Shaping a minibinder against a fructose-like phosphotransferase subunit

The surface this binder covers is mostly helical, combining nonpolar side chains with a tyrosine, a histidine and several lysines. It belongs to our target, fructose-like phosphotransferase enzyme IIB component 2 from Bacillota, whose sequence here may represent a single domain.

Target sequence: MNIIAVTSCATGIAHTYMAATAIKKACRKKGYTCKVEMQGALGIEHELCVKDIEEADMIIFANDVGVLKSQRFEGYEDKIKHTNPHKVVKDPNSIFE

Starting minibinder, 92 residues: MSFSELFRAFFSGEEEPSEEMRRELRRRLRNDPRFALEFGTEMYIYILEKGEDPEKLRELREKGEEFLEELEREIPQPDFLEIVRAAFEVLQ

Predicted complex (target, then binder):
């Protein structure tokens, strides 16, 4: 499966990174491909392109603030799972629940 | 030395990390904020995953807390320290 995600945490860049790492680890354990975009004080890191979004089987929004450039995801709402970065950090496998 | 080599040496290796590896880890944690975030988050997730097993959690408490205390004392990176404190919470 091709998994993509966006992490964005109001708490700060550390939690944004922790959520991204948790998602990547959970995907690796399943043998899934995973690309995670981080949005925070440093701007957008590892930005998802149109091809990444089109090819994704699952999209994870791990955010407690608004997702920047959300228009990229129009038409893909049925693939989007909404969660928050704190839940993902504490229970990475919850992204597959 | 790559991130993967350093992480494996401290968390997955059969032997104790060399003094050179210890010096390199400390140097990078102090001087490379992005490396510190990456190493810290991998460390945190490692502790979280191993802590799912009660026997491993006990081992992590015995050795992991000492390691985290050293990092908290020696590494001045605020974002890294936030991760270290989160790791302490998992071990408690």
């Amino acid at each position: 499966m091709n998994i993509i995600a966006v992490t964005s945490c109001a708490t700060g860049i550390a939690h944004t990174y922790m959520a991204a790492t948790a998602i990547k680890k959970a995907c690796r354990k399943k043998g899934y491909t995973c690309k995670v975009e981080m949005q925070g004080a440093l701007g957008i890191e590892h930005e998802l392109c149109v091809k990444d979004i089109e090819e994704a089987d699952m999209i994870i929004f791990a955010n407690d603030v608004g997702v920047l450039k959300s228009q990229r995801f129009e038409g893909y709402e049925d693939k989007i799972k909404h969660t928050n970065p704190h839940k993902v950090v504490k229970d990475p496998n919850s992204i597959f629940e | 030395m790559s991130f993967s080599e350093l992480f494996r040496a401290f968390f997955s290796g059969e032997e104790e990390p060399s003094e050179e590896m210890r010096r390199e880890l400390r140097r990078r944690l102090r001087n490379d904020p992005r490396f510190a975030l990456e190493f810290g988050t991998e460390m945190y997730i490692y502790i979280l995953e191993k802590g799912e097993d009660p026997e491993k959690l006990r081992e992590l408490r015995e050795k992991g807390e000492e390691f985290l205390e050293e990092l908290e004392r020696e590494i001045p990176q605020p974002d890294f320290l936030e991760i270290v404190r989160a790791a302490f919470e998992v071990l408690q």

Every structure and binding outcome below is a computer prediction, with no experiment behind it.

The binder initially meets the target with helices 3 and 5. Each step makes one or two mutations in the binder and compares the result with the parent, the best design so far. Mutations are carried forward only when they improve on that parent.

Problem 1. What happens when helix 3 receives Tyr44→Arg and Leu48→Thr?

Solution. Predicted affinity falls sharply. In the parent, Tyr44 rests against target Met18 and Val89, and Leu48 against target Lys90 and Pro92. The variant cannot be placed reliably on the target. A charge and a short polar group probably suit this largely nonpolar patch poorly.

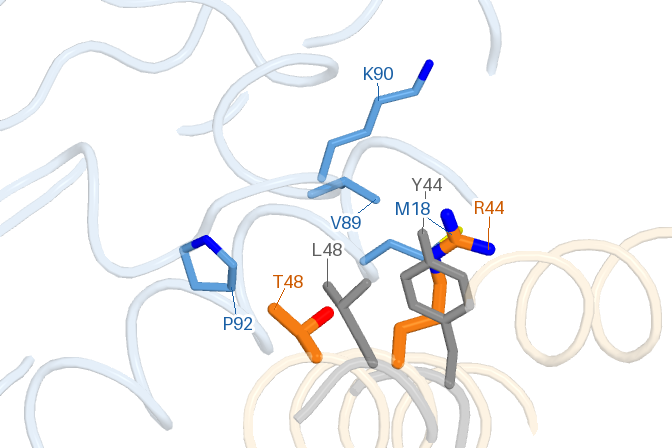
Tyr44→Arg and Leu48→Thr on the parent's pose, with old side chains gray, new ones orange, and target Met18, Val89, Lys90 and Pro92 blue. Throughout, dashed lines are the polar contacts of just the one model drawn; the description keeps to bonds found in a majority of the models.

Problem 2. How does the binder fare with Arg34→Tyr in helix 3 and Glu82→Thr in helix 5?

Solution. The pair is predicted to impair binding. Arg34 has a hydrogen bond to target Tyr17 and a salt bridge with target Glu45, while Glu82 hydrogen-bonds to target His15. No dependable arrangement emerges for the variant, and either lost charge could be responsible.

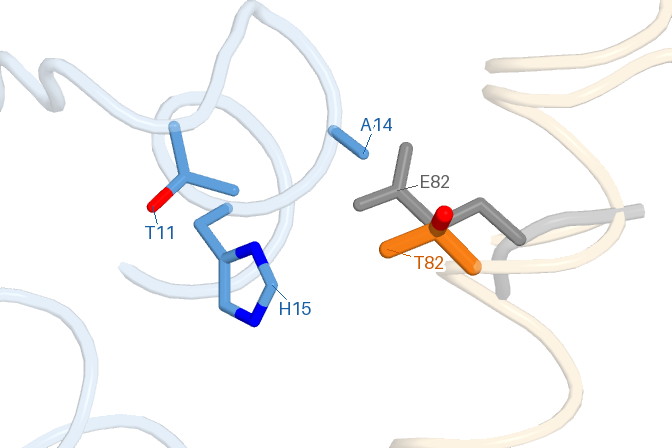
Glu82→Thr beside target Thr11, Ala14 and His15.

Problem 3. What does Glu49→Phe, in helix 3, do alone?

Solution. It is expected to reduce affinity. Glu49 only grazes target Lys25 and Lys29, but opposite charges attract without close packing. Phenylalanine, whose placement is uncertain, would give up that attraction.

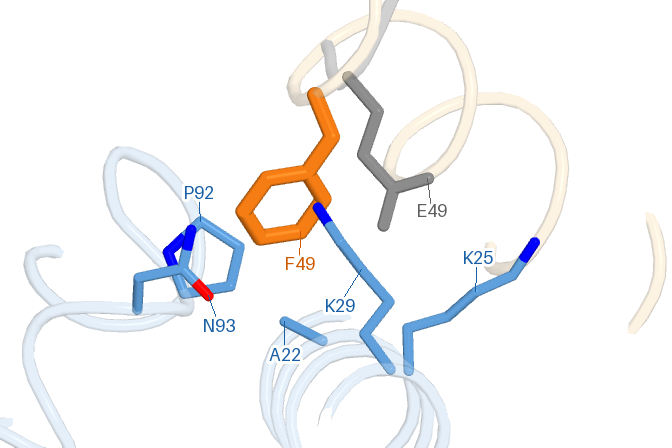
Glu49→Phe overlaid on the parent's pose, near target Lys25, Lys29 and Pro92.

Problem 4. Suppose we combine Gly64→Ala in helix 4 with Ile83→Val in helix 5. Which way does the prediction move?

Solution. Predicted affinity falls. Gly64 has no consistent contact with the target, whereas Ile83 lies against target Ala14 and Met18. The shorter valine may fill that space less well, although an effect of Ala64 on the binder's fold cannot be excluded.

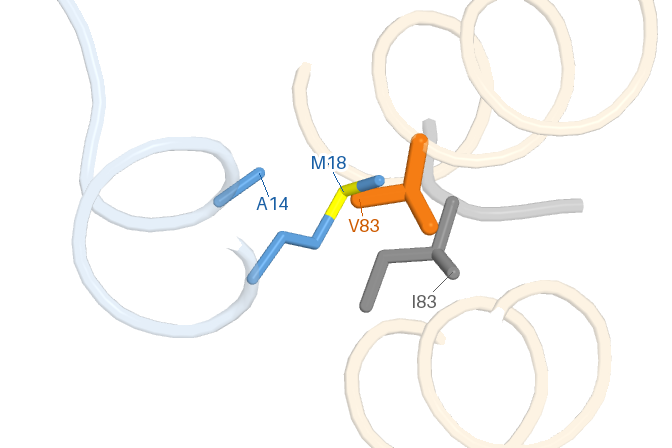
Ile83→Val with target Ala14 and Met18.

Problem 5. What about the neighbouring mutations Glu82→Ala and Ile83→Asn?

Solution. Together they are predicted to destabilize the complex, leaving its geometry unclear. Alanine cannot supply the side-chain hydrogen bond to target His15, and asparagine would bring a polar amide to nonpolar target Ala14 and Met18.

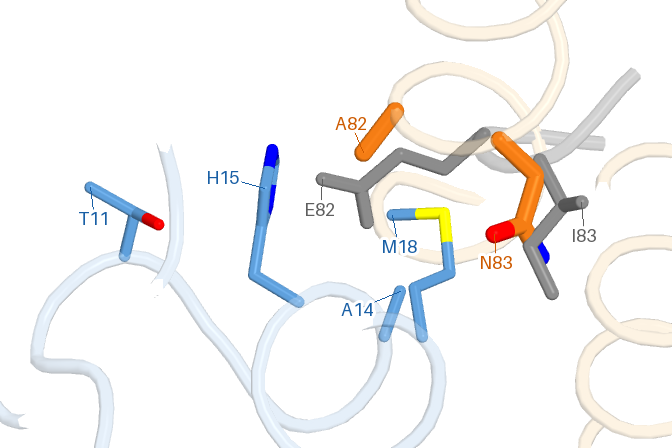
Glu82→Ala and Ile83→Asn beside target Ala14, His15 and Met18.

Problem 6. What if those positions take Glu82→Asp and Ile83→Val?

Solution. This is expected to reduce affinity too. Each side chain keeps its character but loses a carbon, so reach toward target Ala14, His15 and Met18 may matter. Their separate effects remain unknown.

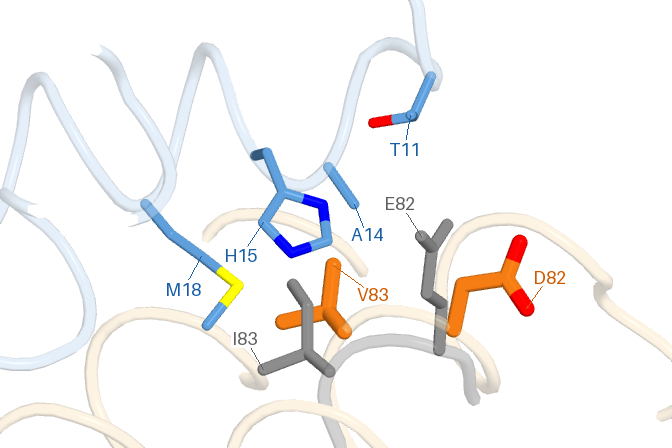
Glu82→Asp and Ile83→Val near target Ala14, His15 and Met18.

Problem 7. Back in helix 3, what follows from Leu37→Tyr and Glu42→Ala?

Solution. Predicted affinity falls steeply, and no convincing complex emerges. Leu37 sits against target Ala14 and Tyr17, where a tyrosine might be too bulky. Alanine also removes the charge that Glu42 pairs with target Lys25.

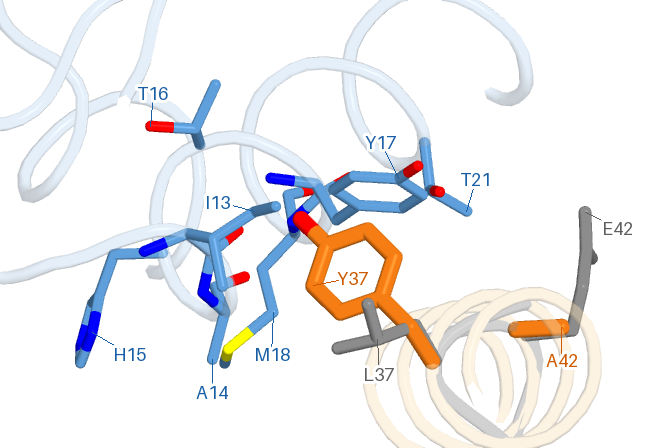
Leu37→Tyr and Glu42→Ala on the parent's pose, with target Ala14, Tyr17 and Thr21.

Problem 8. How do Arg34→Lys and Thr41→Gly, both in helix 3, compare with the parent?

Solution. They are predicted to improve binding, and both enter the new parent. Lys34 keeps the salt bridge with target Glu45, gives up arginine's hydrogen bond to target Tyr17, and touches target Leu42. Gly41 only brushes target Thr21, losing threonine's hydrogen bond there and its packing against target Tyr17 and Met18. Meanwhile, binder Glu38 settles against that tyrosine. The new contacts may outweigh the losses, but neither mutation can take the credit alone.

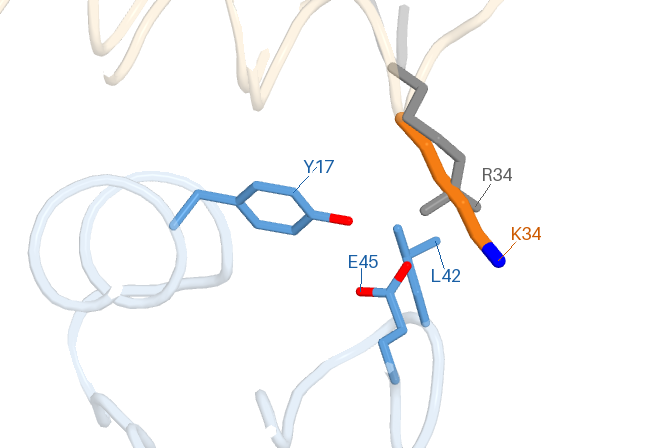
Arg34→Lys with target Tyr17, Leu42 and Glu45.

Problem 9. On this parent, what do Leu37→Tyr and Ile45→Glu do in helix 3?

Solution. They are predicted to destabilize the complex severely. Leu37 now contacts target Ile13, Ala14 and Tyr17, and binder Ile45 contacts target Thr21, Ala22 and Lys25. The variant's contacts are unresolved, but crowding by tyrosine and burial of glutamate's charge are both plausible costs.

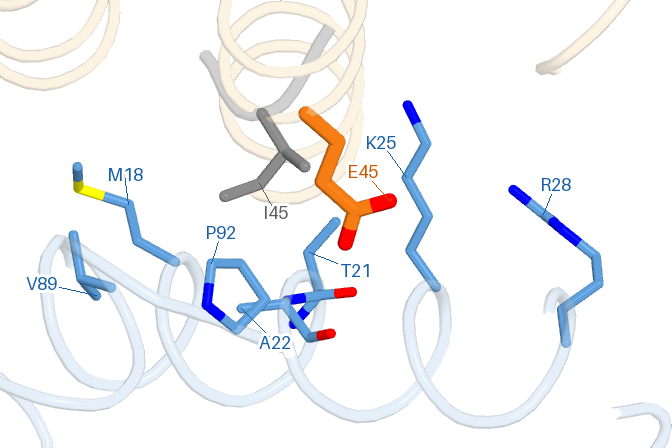
Ile45→Glu superimposed on the parent's pose, near target Thr21, Ala22 and Lys25.

Problem 10. What is the effect of Lys34→Tyr by itself?

Solution. A large fall in predicted affinity follows. Lys34 touches target Leu42 and pairs with target Glu45. A neutral ring cannot form that salt bridge and may fit less easily than flexible lysine or arginine.

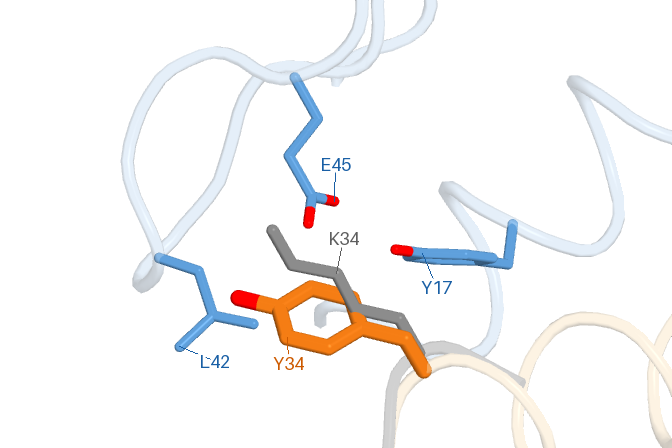
Lys34→Tyr beside target Tyr17, Leu42 and Glu45.

Problem 11. Glu49→Gln exchanges an acid for an amide. What would you expect?

Solution. The mutation is predicted to impair binding greatly. In this parent, Glu49 forms a salt bridge with target Lys29. Glutamine is nearly the same size but neutral, which points to charge as the important property, though the variant has no trustworthy bound model.

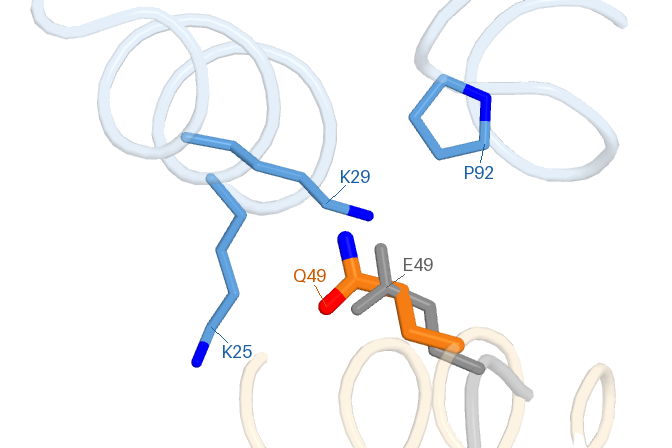
Glu49→Gln with target Lys25, Lys29 and Pro92.

Problem 12. What comes of enlarging one side chain and shrinking another, with Leu37→Trp and Ile45→Val?

Solution. The combination is expected to reduce affinity substantially. Tryptophan may overfill leucine's place against target Ile13, Ala14 and Tyr17, while valine may underfill the space by target Thr21, Ala22 and Lys25.

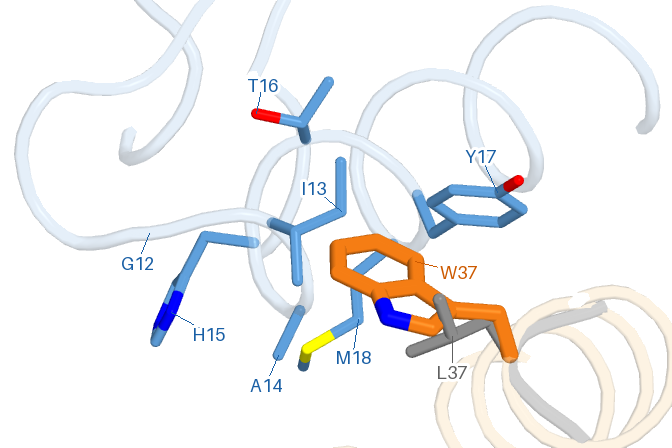
Leu37→Trp laid onto the parent's pose, with target Ile13, Ala14 and Tyr17.

Problem 13. How does the design respond to Glu38→Val and Gly41→Tyr in helix 3?

Solution. Predicted affinity falls far below the parent's. Glu38 leans on target Tyr17, and Gly41 lies just within reach of target Thr21. The new side chains cannot be located with confidence, but a large ring replacing glycine could push the facing helices apart.

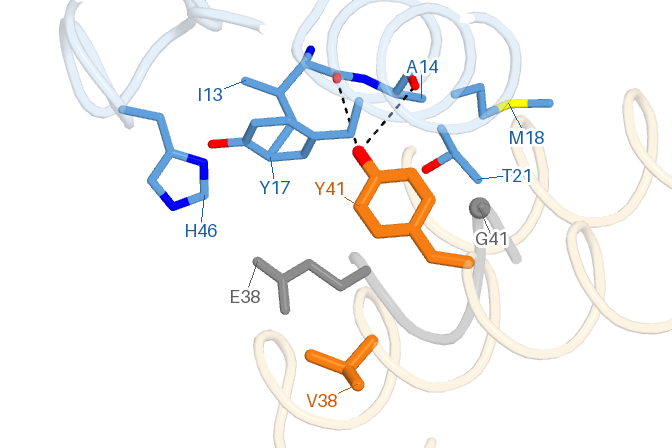
Glu38→Val and Gly41→Tyr near target Tyr17, Met18 and Thr21.

Problem 14. What does Ile83→Ala do with no accompanying mutation?

Solution. It is predicted to destabilize the complex greatly, and here the effect belongs to position 83 alone. A methyl group probably cannot replace isoleucine's packing against target Ala14 and Met18.

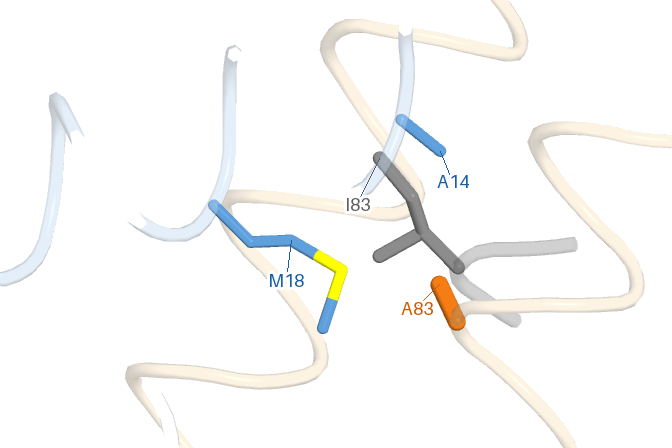
Ile83→Ala beside target Ala14 and Met18.

Problem 15. What if one acid is removed and another added, through Glu49→Phe and Ile83→Glu?

Solution. Binding is predicted to be badly impaired. The first mutation removes the salt-bridge partner of target Lys29, and the second puts a charge where isoleucine meets target Ala14 and Met18. Net charge is unchanged, which suggests that where a charge sits matters.

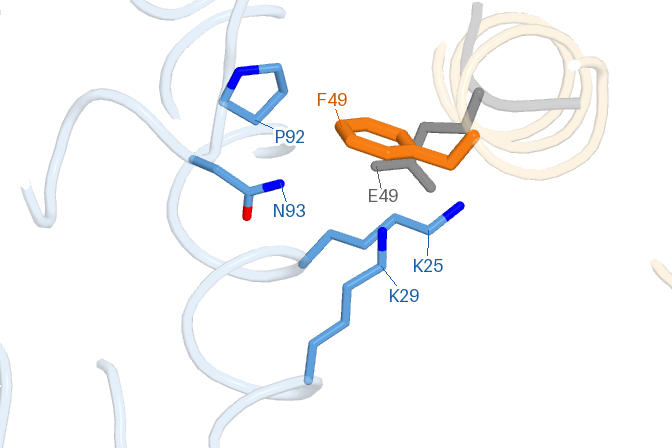
Glu49→Phe on the parent's pose, beside target Lys25, Lys29 and Pro92.

Problem 16. Where do Ile45→Phe in helix 3 and Ala86→Leu in helix 5 take us?

Solution. They are expected to enhance affinity, and both are carried forward. Phe45 retains isoleucine's contacts with target Thr21, Ala22 and Lys25 and also reaches target Met18, Val89 and Pro92. Leu86 presses against target Met18, which alanine hardly reaches, although binder Glu82 loses its contact with target Ala14. Fuller coverage of nonpolar surface probably explains the pair's gain.

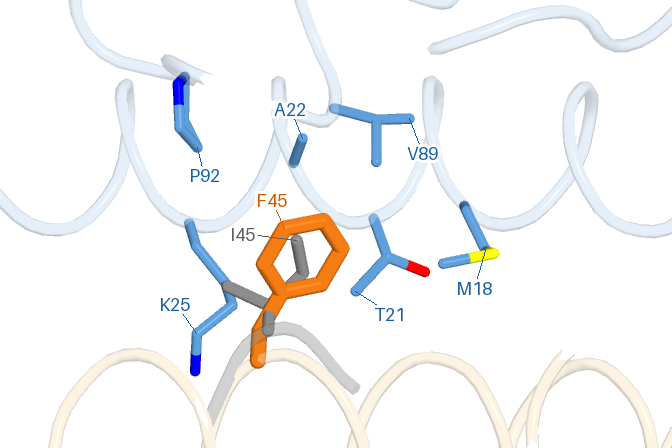
Ile45→Phe among target Met18, Thr21, Ala22, Lys25, Val89 and Pro92.

Problem 17. What happens with Glu66→Ala in helix 4 and Ile83→Leu?

Solution. Predicted affinity falls heavily. Glu66 makes no lasting target contact, and leucine is about as large and hydrophobic as the isoleucine facing target Ala14 and Met18. Branching or the binder's own fold may matter, but the contacts do not explain so large a loss.

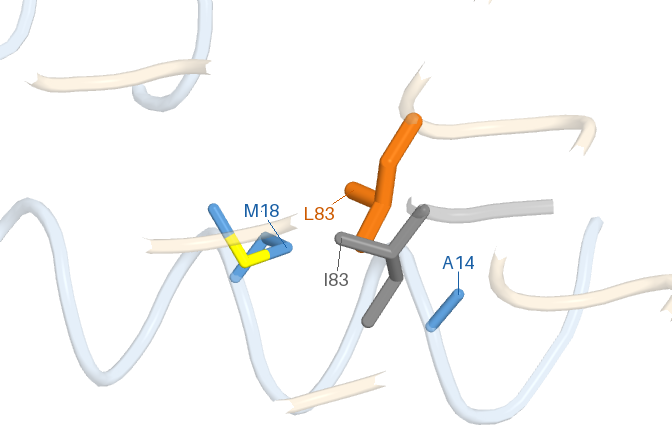
Ile83→Leu with target Ala14 and Met18.

Problem 18. Gly41→Thr returns a position to its starting residue. What is the result?

Solution. It is predicted to stabilize the complex greatly, giving a new parent. Where glycine merely skims target Thr21, threonine fits against target Tyr17, Met18 and Thr21. Binder Tyr44 gains a hydrogen bond to the backbone of target Val89, and binder Leu48 meets target Pro92, while binder Lys34 loses its contacts with target Leu42 and Glu45, salt bridge included. Step 8 may therefore have gained despite its glycine, although the surrounding residues have since changed.

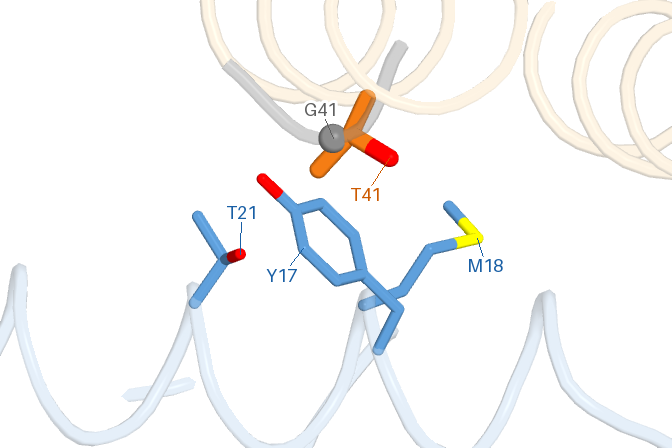
Gly41→Thr beside target Tyr17, Met18 and Thr21.

Problem 19. How does Tyr44→Val fare?

Solution. It is expected to reduce affinity drastically, and no reliable binding geometry emerges. Tyr44 covers target Met18 and Val89 and hydrogen-bonds to the latter's backbone. Valine lacks both ring and hydroxyl, so hydrophobicity alone seems insufficient.

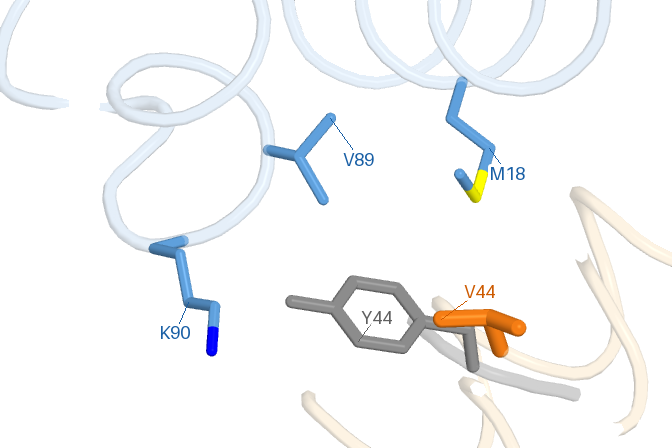
Tyr44→Val near target Met18, Val89 and Lys90.

The best design overall comes from step 18, with predicted affinity far above that of the start. It carries Arg34→Lys, Ile45→Phe and Ala86→Leu, with Thr41 restored.

Final sequence: MSFSELFRAFFSGEEEPSEEMRRELRRRLRNDPKFALEFGTEMYFYILEKGEDPEKLRELREKGEEFLEELEREIPQPDFLEIVRLAFEVLQ

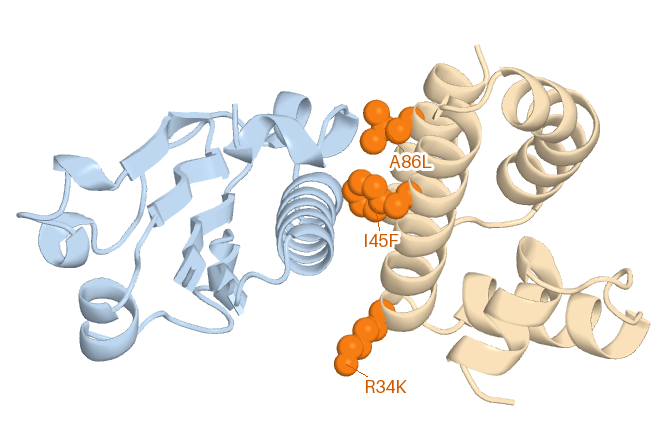
The whole final complex, with the target pale blue, the binder pale orange, and side chains that differ from the start as orange spheres.

So what does this target want from a binder? The predictions favor close, mostly nonpolar packing around target Met18. On binder helix 3, that means a compact threonine at 41, a tyrosine at 44 that can also hydrogen-bond, and a phenylalanine at 45, flanked by Leu37 and Leu48. On helix 5, it means isoleucine at 83 and leucine at 86, remembering that Leu86 and Phe45 are only introduced together.

Around this core, the predictions favor binder glutamates at 42 and 49 facing target Lys25 and Lys29, and at 82 beside target His15, with the clearest evidence for 49. Binder position 34 does better with a flexible, positive side chain than with tyrosine, though its salt bridge is absent from the best design. The changes to avoid, on these predictions, are neutralizing Glu49, shrinking Tyr44 or Ile83, and leaving glycine at 41. Paired mutations also caution against large rings at 37 or 41, charges in the nonpolar core, and even close substitutes for Ile83.